The surface this antibody covered was mostly a stretch of β-strands on ApaG, a Co2+/Mg2+ efflux protein from Alteromonadaceae, together with the loops beside them. The effects on binding described here came from calculation rather than experiment, and the structures were computed too.

The target sequence: MQTTSDIVIEVNTQFIGQHTGDNVIRYAFTYHITMTNIGLEPLQLRNRYWLITDGNGDTQEVSGAGVVGEEPVIAPDESFEYRSGAVLDTPVGTMQGHYEFEFKDGTLFKAPINVFSLAVANALN

The starting antibody Fv: VH: DVQLQESGPGLVKPSQSLSLTCTVTGYSITSGHSWNWIRQFPGNELEWMGYIKYDGSTNYNPSLKSRISITRDTSKNQFFLQLNPVTTEDTATYYCARGNDYYGNFDYWGQGTLVTVSA VL: DIKMTQSPSLMSASPGEKVTMTCSASSSLQNIYWYQQKPRSSPKPWIYLTILLASGVPARFSGSGSGTSYSLTISSMEAEDAATYYCQQVQNSPFTFGAGTKLEIK

Predicted starting complex, target first:
Amino acid sequence: MQTTSDIVIEVNTQFIGQHTGDNVIRYAFTYHITMTNIGLEPLQLRNRYWLITDGNGDTQEVSGAGVVGEEPVIAPDESFEYRSGAVLDTPVGTMQGHYEFEFKDGTLFKAPINVFSLAVANALN
Amino acid sequence: DVQLQESGPGLVKPSQSLSLTCTVTGYSITSGHSWNWIRQFPGNELEWMGYIKYDGSTNYNPSLKSRISITRDTSKNQFFLQLNPVTTEDTATYYCARGNDYYGNFDYWGQGTLVTVSA
Amino acid sequence: DIKMTQSPSLMSASPGEKVTMTCSASSSLQNIYWYQQKPRSSPKPWIYLTILLASGVPARFSGSGSGTSYSLTISSMEAEDAATYYCQQVQNSPFTFGAGTKLEIK
């Protein structure tokens, strides 16, 4: 199967903290995305889609233009990175989705983001 | 102890250029984060105007794109706002602020400077 | 543009009362941010990543919500909490703020 992967996507996650309000605990995470263009042409990030699933199986979908207010052009052998956050009702969950990139000629393609975990790490004292 | 401080003229005439300086101490503007201009109108509405990032790239509010320029002088650790031309609707308190690139919030703000645009 | 709508625009509370104010977005967000502003002062970071308290924020404050509906809650009002609170998104350009909720002490 031909991949859309002129873009290599790396993901790192971190649990940031939790907060209890109204007897409900919620968990905040950050994720750090690095997108590297390994193709031969500049690519412009146009759209993103996320499916976020918590430990109870409840889902949240997010879509929109760009990331963190930007639609970067990523030249061959260059990278773009950003951070953003997600809040779950459970200490474990997942994210998956895709980015949509545009070639100079206006052709669009989707770069899938393989599912990755958001999890509270067990901390040792 | 990161501090931001706005400076510039408090009165500008319509059709002229507004120029403001933000002086940053306690953190190098080339070391990280985004360096933002935000204004607050007399009715208290806040408007994000744009930023310059640590790498020098810019992002502007589309509503201002034809009129706004954000630049920097890294040797003085300063970044600048230019808005040209202005109208009386540009009367506002202008803040500079650091956009935290790890958490996403505006974590440090200047004290603000009032700019009045009046004939 | 993502429109952030805060409600109510003005409210009052007596010491000890629970206070809840809302912020809704015209499209789904992953997170929102809250700022406190007192007269003649710049906004202060208050809540980030929807639920986390900025440094120095009293534990009586909490944030919640997801999607298009978010809230800031004070479990027991104190006089020092009288201020205007703004919500904000940084997911899409332009970054946008709500119009604010002014909270007064009774």
């Amino acid at each position: 199967m031909q991949t859309t992967s002129d873009i290599v996507i790396e993901v790192n996650t971190q649990f940031i903290g939790q907060h209890t309000g109204d007897n409900v605990i919620r968990y905040a995470f950050t994720y750090h995305i690095t997108m590297t263009n390994i193709g031969l042409e500049p690519l412009q990030l146009r759209n993103r889609y996320w499916l976020i699933t918590d430990g109870n199986g409840d889902t949240q979908e997010v879509s929109g233009a760009g990331v963190v207010g930007e639609e970067p052009v990523i030249a061959p052998d260059e990278s773009f990175e950003y951070r953003s956050g997600a809040v779950l009702d459970t200490p474990v969950g997942t994210m998956q989705g895709h980015y949509e990139f545009e070639f100079k000629d206006g052709t669009l393609f989707k770069a899938p983001i393989n599912v990755f975990s958001l999890a509270v790490a067990n901390a040792l004292n | 102890d990161v501090q931001l401080q706005e400076s510039g003229p408090g009165l500008v005439k319509p059709s002229q250029s507004l120029s403001l300086t933000c002086t940053v101490t306690g953190y190098s503007i080339t070391s990280g984060h985004s360096w933002n201009w935000i204004r607050q109108f007399p009715g208290n509405e806040l408007e994000w105007m744009g930023y310059i990032k640590y790498d020098g790239s810019t992002n502007y509010n589309p509503s201002l794109k034809s009129r706004i320029s954000i630049t920097r002088d890294t040797s003085k650790n300063q970044f600048f706002l230019q808005l040209n031309p202005v109208t009386t609707e540009d009367t506002a308190t202008y803040y500079c602020a650091r956009g935290n690139d790890y958490y996403g919030n505006f974590d440090y703000w200047g004290q603000g400077t009032l700019v009045t645009v009046s004939a | 543009d993502i429109k952030m709508t805060q409600s109510p625009s003005l409210m009052s509370a007596s010491p000890g009362e629970k206070v809840t104010m809302t912020c809704s977005a015209s499209s789904s967000l992953q997170n929102i941010y809250w700022y406190q502003q007192k007269p003649r002062s710049s906004p202060k970071p208050w809540i980030y990543l929807t639920i986390l308290l900025a440094s120095g924020v009293p534990a009586r404050f909490s944030g919640s919500g997801s999607g298009t509906s978010y809230s800031l809650t004070i479990s027991s009002m104190e006089a020092e909490d009288a201020a205007t609170y703004y919500c904000q998104q940084v997911q899409n350009s332009p970054f946008t703020f709500g119009a604010g909720t002014k909270l007064e002490i009774k």

Numbering runs sequentially along each chain. Antibody residues are marked heavy or light, and unmarked residues belong to the target. At the outset, the light chain lay across the strands, from Ile16 and Ala28 to Val62 and Gly85, while heavy CDR-H2 and light CDR-L3 met the loop from Val67 to Glu70. Each mutant was built on the best design so far and compared with it.

The first mutant was light Asn92Ser, in CDR-L3, where the asparagine hydrogen-bonded to Arg48. Predicted stability hardly moved, and the change was not kept. Serine only grazed Ala65 and Gly69, so the bond to Arg48 seemed dispensable.

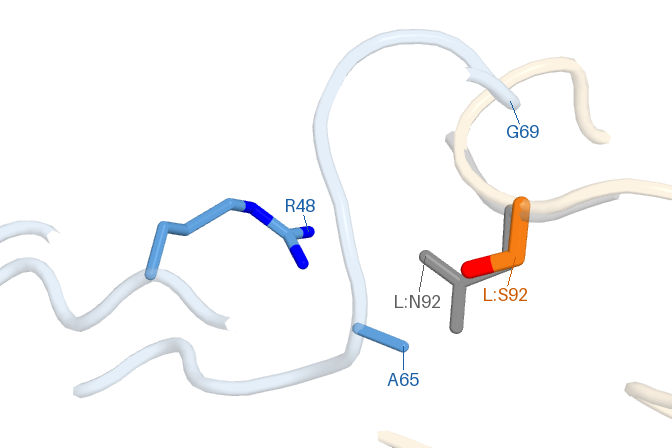
Light Asn92Ser beside Arg48, Ala65 and Gly69, with the old side chain gray, the new one orange and target residues blue. In every panel, a dashed line is a polar contact in that particular model; the text counts only contacts that most of the models share.

Heavy Lys53Gly removed a CDR-H2 lysine that formed a salt bridge with Glu70. This was predicted to destabilize the complex severely, and it was dropped. The antibody no longer had a reliable placement on the target. Glycine offers neither charge nor reach, and the ion pair had probably been an anchor.

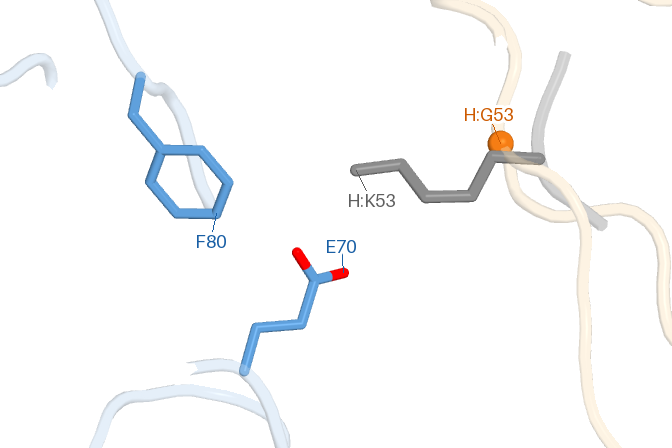
Heavy Lys53Gly with Glu70 and Phe80.

Back in CDR-L3, light Ser93Asn replaced a serine resting against Gly69. The change was predicted to stabilize the complex and became part of the best design so far. Asparagine rested on the same glycine. Its larger amide may have fitted the exposed backbone more closely, but no new contact explained the gain.

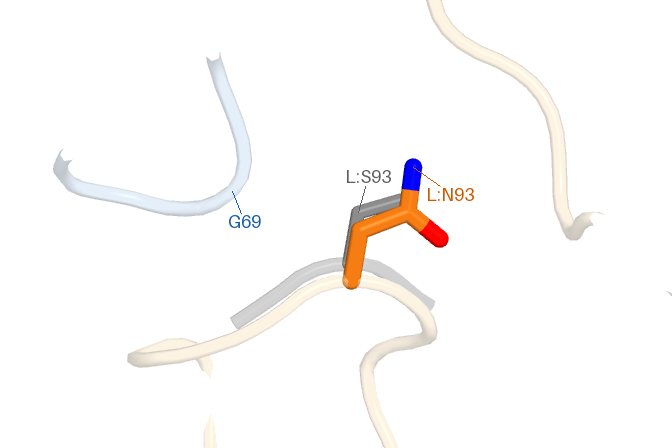
Light Ser93Asn next to Gly69.

Then came light Asn31Glu + light Gln91Asn. The CDR-L1 asparagine had hydrogen-bonded to the Gly85 backbone, while the CDR-L3 glutamine lay against Arg48 and shared a backbone hydrogen bond with Gly69. Computed stability was much the same, so the pair was set aside. Light Glu31 simply leaned on Gly85, and light Asn91 skimmed its neighbours. New contacts from heavy Tyr103 to Thr30 and from light Phe95 to Gly69 may have offset the lost bonds.

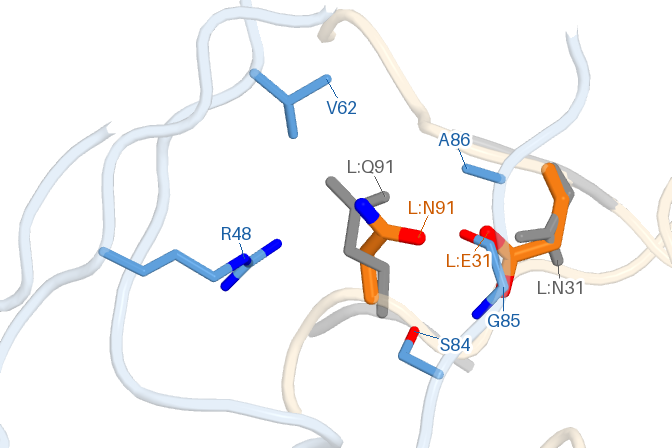
Light Asn31Glu + light Gln91Asn among Arg48, Val62, Ser84, Gly85 and Ala86.

Heavy Lys53Leu + light Asn31Glu altered the partners of Glu70 and the Gly85 backbone. A large destabilization was predicted, and neither change was retained. No dependable binding arrangement emerged. Since light Glu31 had been tolerated in the previous pair, suspicion fell on the missing lysine: leucine supplies bulk but, like glycine, cannot pair with a carboxylate.

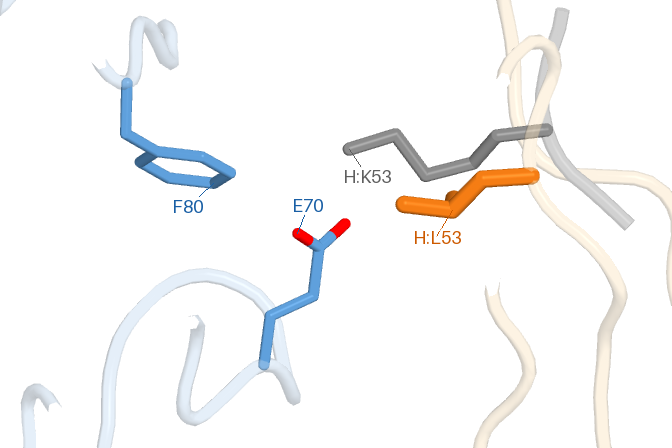
Heavy Lys53Leu with Glu70 and Phe80.

In CDR-H3, heavy Asp101Gly took away an aspartate that only brushed Arg83. Predicted stability was essentially unaffected, and the aspartate stayed. Glycine was just as peripheral, suggesting that the opposite charges had never formed a useful pair.

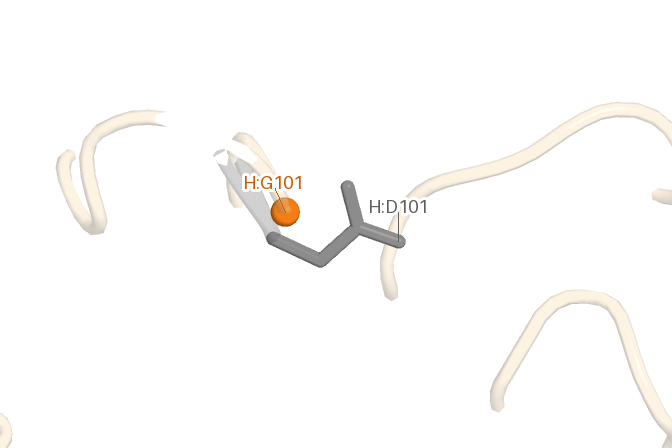
Heavy Asp101Gly, with no target residue near enough to draw.

Light Leu52Trp + light Phe95Met changed a CDR-L2 leucine lying on Ile16, Gly17 and Ala28, and a CDR-L3 phenylalanine lying on Val68. Together they were predicted to destabilize the complex heavily and were discarded. The model could not settle on a bound position. Tryptophan may have been too bulky against the strands, or methionine a poor substitute for the flat ring; the pair could not tell us which.

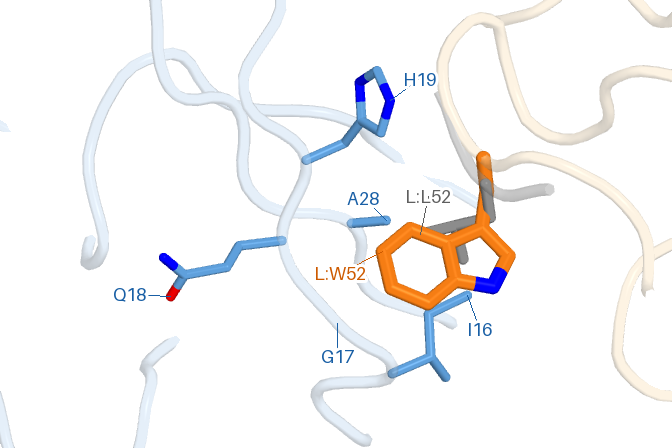
Light Leu52Trp with Ile16, Gly17, Gln18, His19 and Ala28.

Light Leu49Gln + light Leu52Gly replaced two CDR-L2 leucines that shared Ile16 and Ala28, the latter leucine also covering Gly17. Predicted stability fell sharply, and both leucines stayed. Light Gln49 found a hydrogen bond to the Phe29 backbone, but light Gly52 made no lasting contact, and light Ile51 lost Tyr27. A polar bond was apparently poor payment for uncovering a hydrophobic patch.

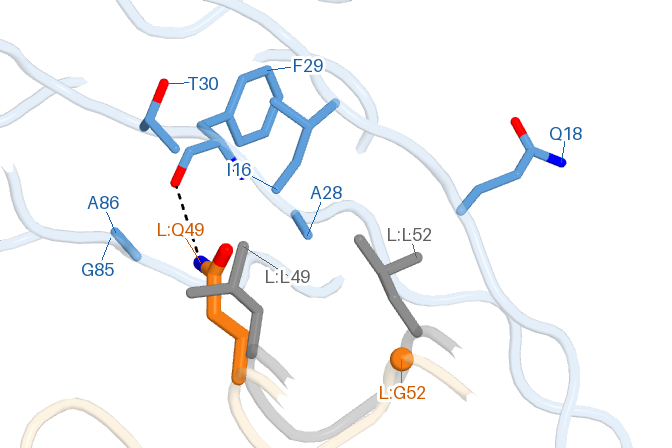
Light Leu49Gln + light Leu52Gly near Ile16, Gln18, Ala28, Phe29, Thr30, Gly85 and Ala86.

Heavy Tyr102Leu exchanged a CDR-H3 ring that sat against Arg83. The calculation showed no real difference in stability, and the change was not adopted here. Leucine sat against Arg83 as well, so a nonpolar surface seemed sufficient, aromatic or not.

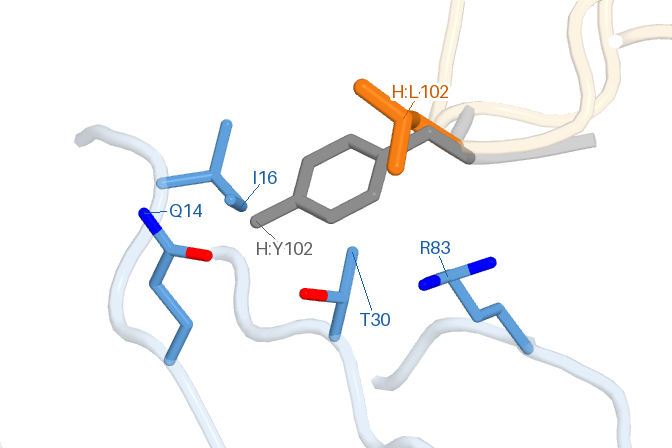
Heavy Tyr102Leu among Gln14, Ile16, Thr30 and Arg83.

Heavy Asp101Ser + light Gln91His combined the position at the fringe of Arg83 with the glutamine that touched Arg48 and bonded to the Gly69 backbone. This mutant was predicted to stabilize the complex and became the best design so far. Heavy Ser101 remained peripheral. Light His91 hydrogen-bonded to Arg48 and to the Ser63 backbone, and light Phe95 gained Gly69. Histidine, able to donate and accept hydrogen bonds, was the likelier contributor, though it was not tested alone.

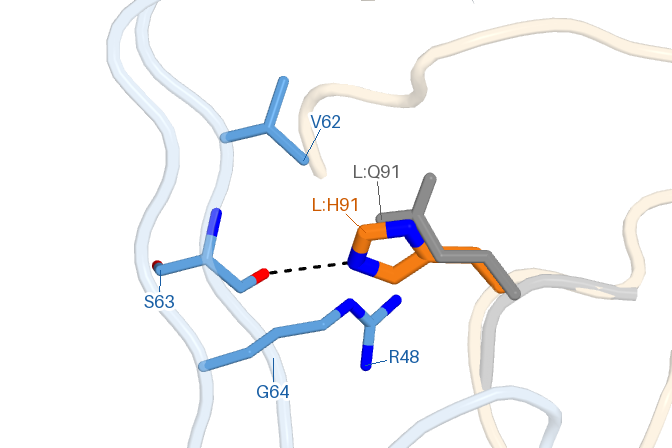
Light Gln91His with Arg48, Val62, Ser63 and Gly64.

Heavy Tyr102Leu + light Asn31Phe replaced the tyrosine on Arg83 and the asparagine bonded to the Gly85 backbone. The predicted complex grew more stable, and both changes were carried forward. Heavy Leu102 kept Arg83, light Phe31 lay on Gly85, and light Gln30 gained Ile52. Light His91 gave up its Ser63 bond and its side-chain bond to Arg48, and bonded to the Gly69 backbone. Glycine leaves room on a strand for a flat ring. That, and the leucine's neutral showing on an earlier background, pointed to phenylalanine without proving it responsible.

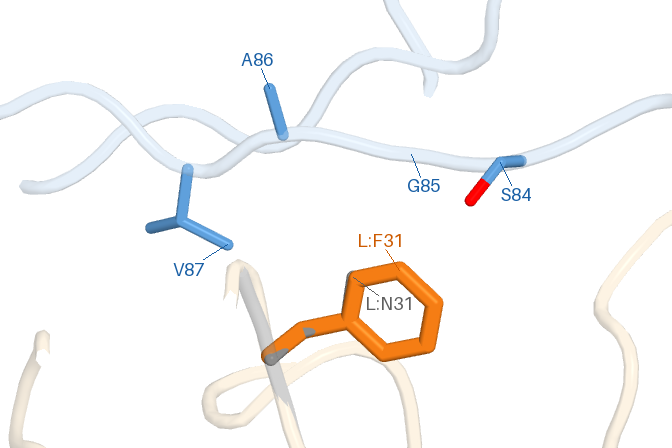
Light Asn31Phe with Ser84, Gly85, Ala86 and Val87.

Light Ser28His + light Leu52Tyr changed a CDR-L1 serine that skirted Gln60, Glu61 and Val62, and the leucine now covering Ile16, Gly17, Gln18 and Ala28. The prediction was a major destabilization, and the mutant was abandoned. Light His28 stayed marginal, light Tyr52 held only Gly17, and light Leu29 lost its backbone bond to Gln60. The rigid ring plausibly could not follow the surface as branched leucine had.

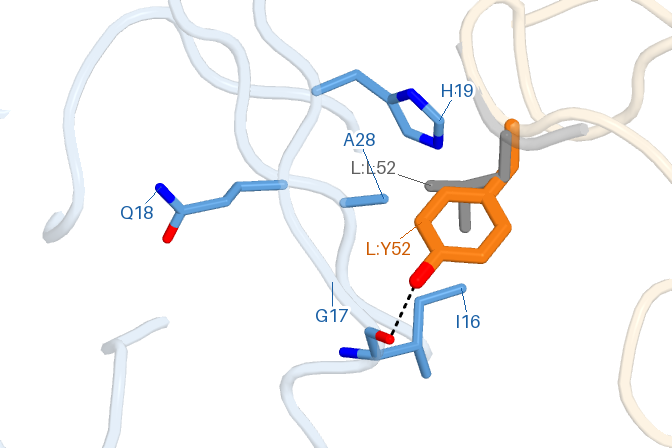
Light Leu52Tyr with Ile16, Gly17, Gln18, His19 and Ala28.

Light Ser28Asn changed that same lightly touching serine alone. It was predicted to leave stability about where it stood and was not kept. Asparagine bonded to the Glu61 backbone while light Leu29 lost its bond to Gln60, perhaps an even trade.

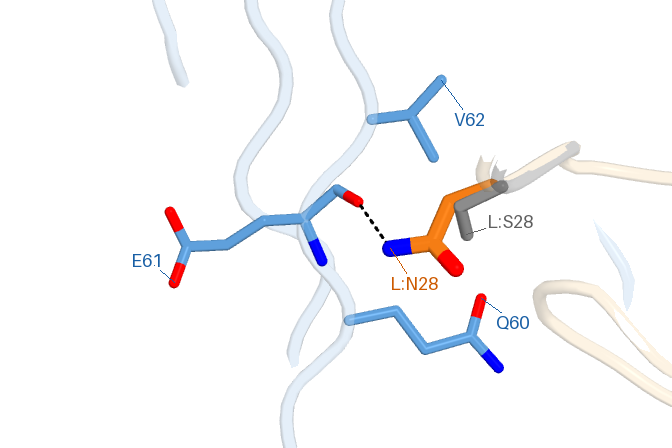
Light Ser28Asn beside Gln60, Glu61 and Val62.

Light Ser28Gly removed the serine's side chain from beside Gln60, Glu61 and Val62. Again the computed effect was negligible, and serine remained. Glycine just reached Val62, the Gln60 bond disappeared again, and heavy Tyr51 packed against Glu70. That bond therefore looked expendable, making light Tyr52 the likelier culprit in the earlier pair.

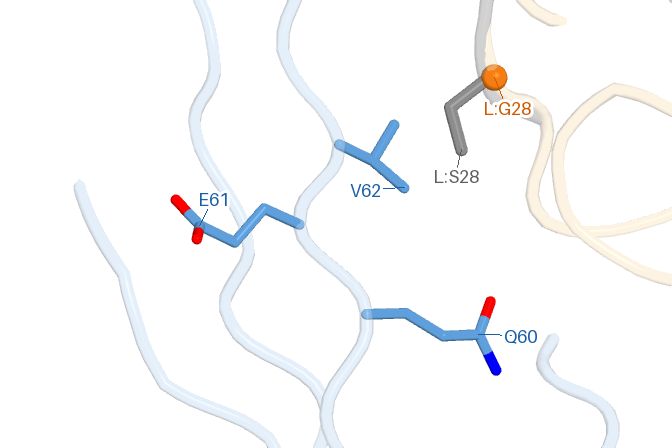
Light Ser28Gly beside Gln60, Glu61 and Val62.

Heavy Ser101Asp + light Tyr48Trp restored the aspartate near Arg83 and enlarged a framework tyrosine that had only slight contact with Ile16. The pair was predicted neither to stabilize nor to destabilize the complex appreciably, and was left out. Light Trp48 did settle against Ile16, while heavy Asp101 stayed on the fringe. Extra contact evidently need not bring a net gain.

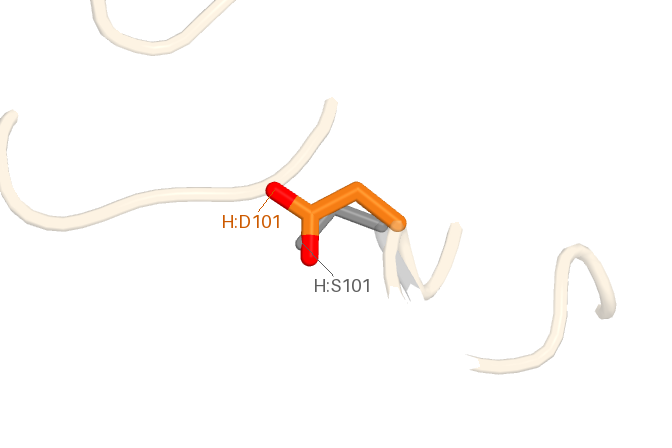
Heavy Ser101Asp, with no target residue close enough to show.

Light Thr50Val + light Ile51Thr swapped polarity between CDR-L2 neighbours. The threonine had just reached Val87, whereas the isoleucine spanned His19, Arg26, Tyr27, Ala28 and Val87. The swap was predicted to destabilize the complex greatly and was rejected. Light Val50 packed against Val87 and light Leu53 gained His19, but light Thr51 retained only His19 and Arg26. Losing the isoleucine's broad nonpolar contact probably outweighed those gains.

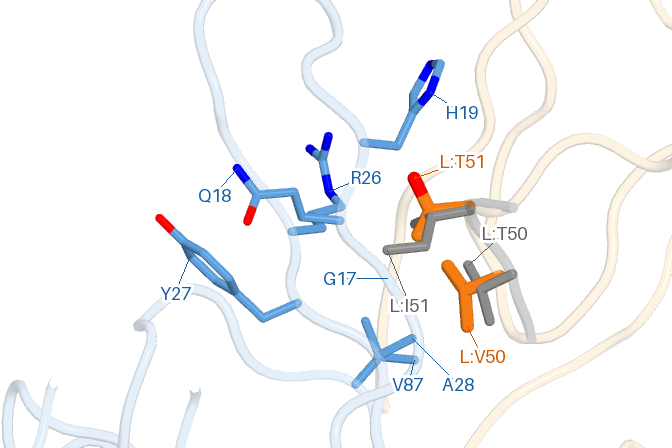
Light Thr50Val + light Ile51Thr among Gly17, Gln18, His19, Arg26, Tyr27, Ala28 and Val87.

The best design overall thus carried heavy Asp101Ser + heavy Tyr102Leu + light Asn31Phe + light Gln91His + light Ser93Asn. It was predicted to form a far more stable complex than the starting antibody, with a confidently modelled interface.

Its sequences: VH: DVQLQESGPGLVKPSQSLSLTCTVTGYSITSGHSWNWIRQFPGNELEWMGYIKYDGSTNYNPSLKSRISITRDTSKNQFFLQLNPVTTEDTATYYCARGNSLYGNFDYWGQGTLVTVSA VL: DIKMTQSPSLMSASPGEKVTMTCSASSSLQFIYWYQQKPRSSPKPWIYLTILLASGVPARFSGSGSGTSYSLTISSMEAEDAATYYCQQVHNNPFTFGAGTKLEIK

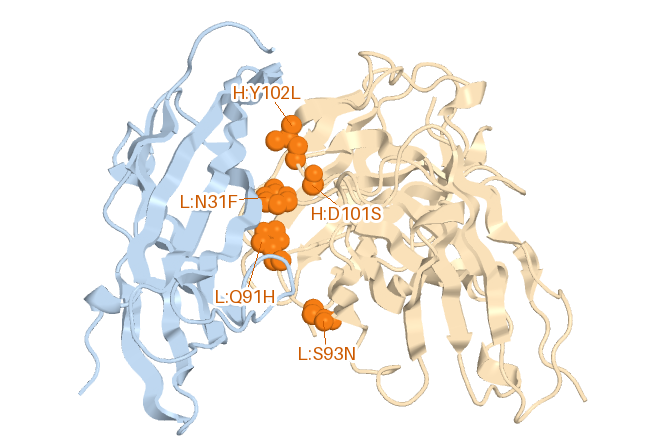
The whole final complex, with the target pale blue, the antibody pale orange and side chains that differ from the start as orange spheres.

So what did this target want? The predictions favored a positive charge facing Glu70, supplied by heavy Lys53, with heavy Tyr51 and heavy Asn59 hydrogen-bonding to the same loop. They also favored branched hydrophobic side chains, light Leu49, light Ile51 and light Leu52, over the strands around Ile16 and Ala28. Every mutant that disturbed the lysine or this trio was predicted to be much less stable, although the trio was only ever changed in pairs of substitutions.

The predicted gains came with an aromatic ring at light 31 over Gly85, and with polar light His91 and light Asn93 along the Gly69 loop; only the asparagine was shown to help on its own. Heavy 102 accepted tyrosine or leucine against Arg83, and heavy 101, light 28 and light 92 showed some latitude. On these predictions, the things to avoid were leaving Glu70 without its charged partner, making the CDR-L2 trio smaller or more polar, and putting a large aromatic ring at light 52.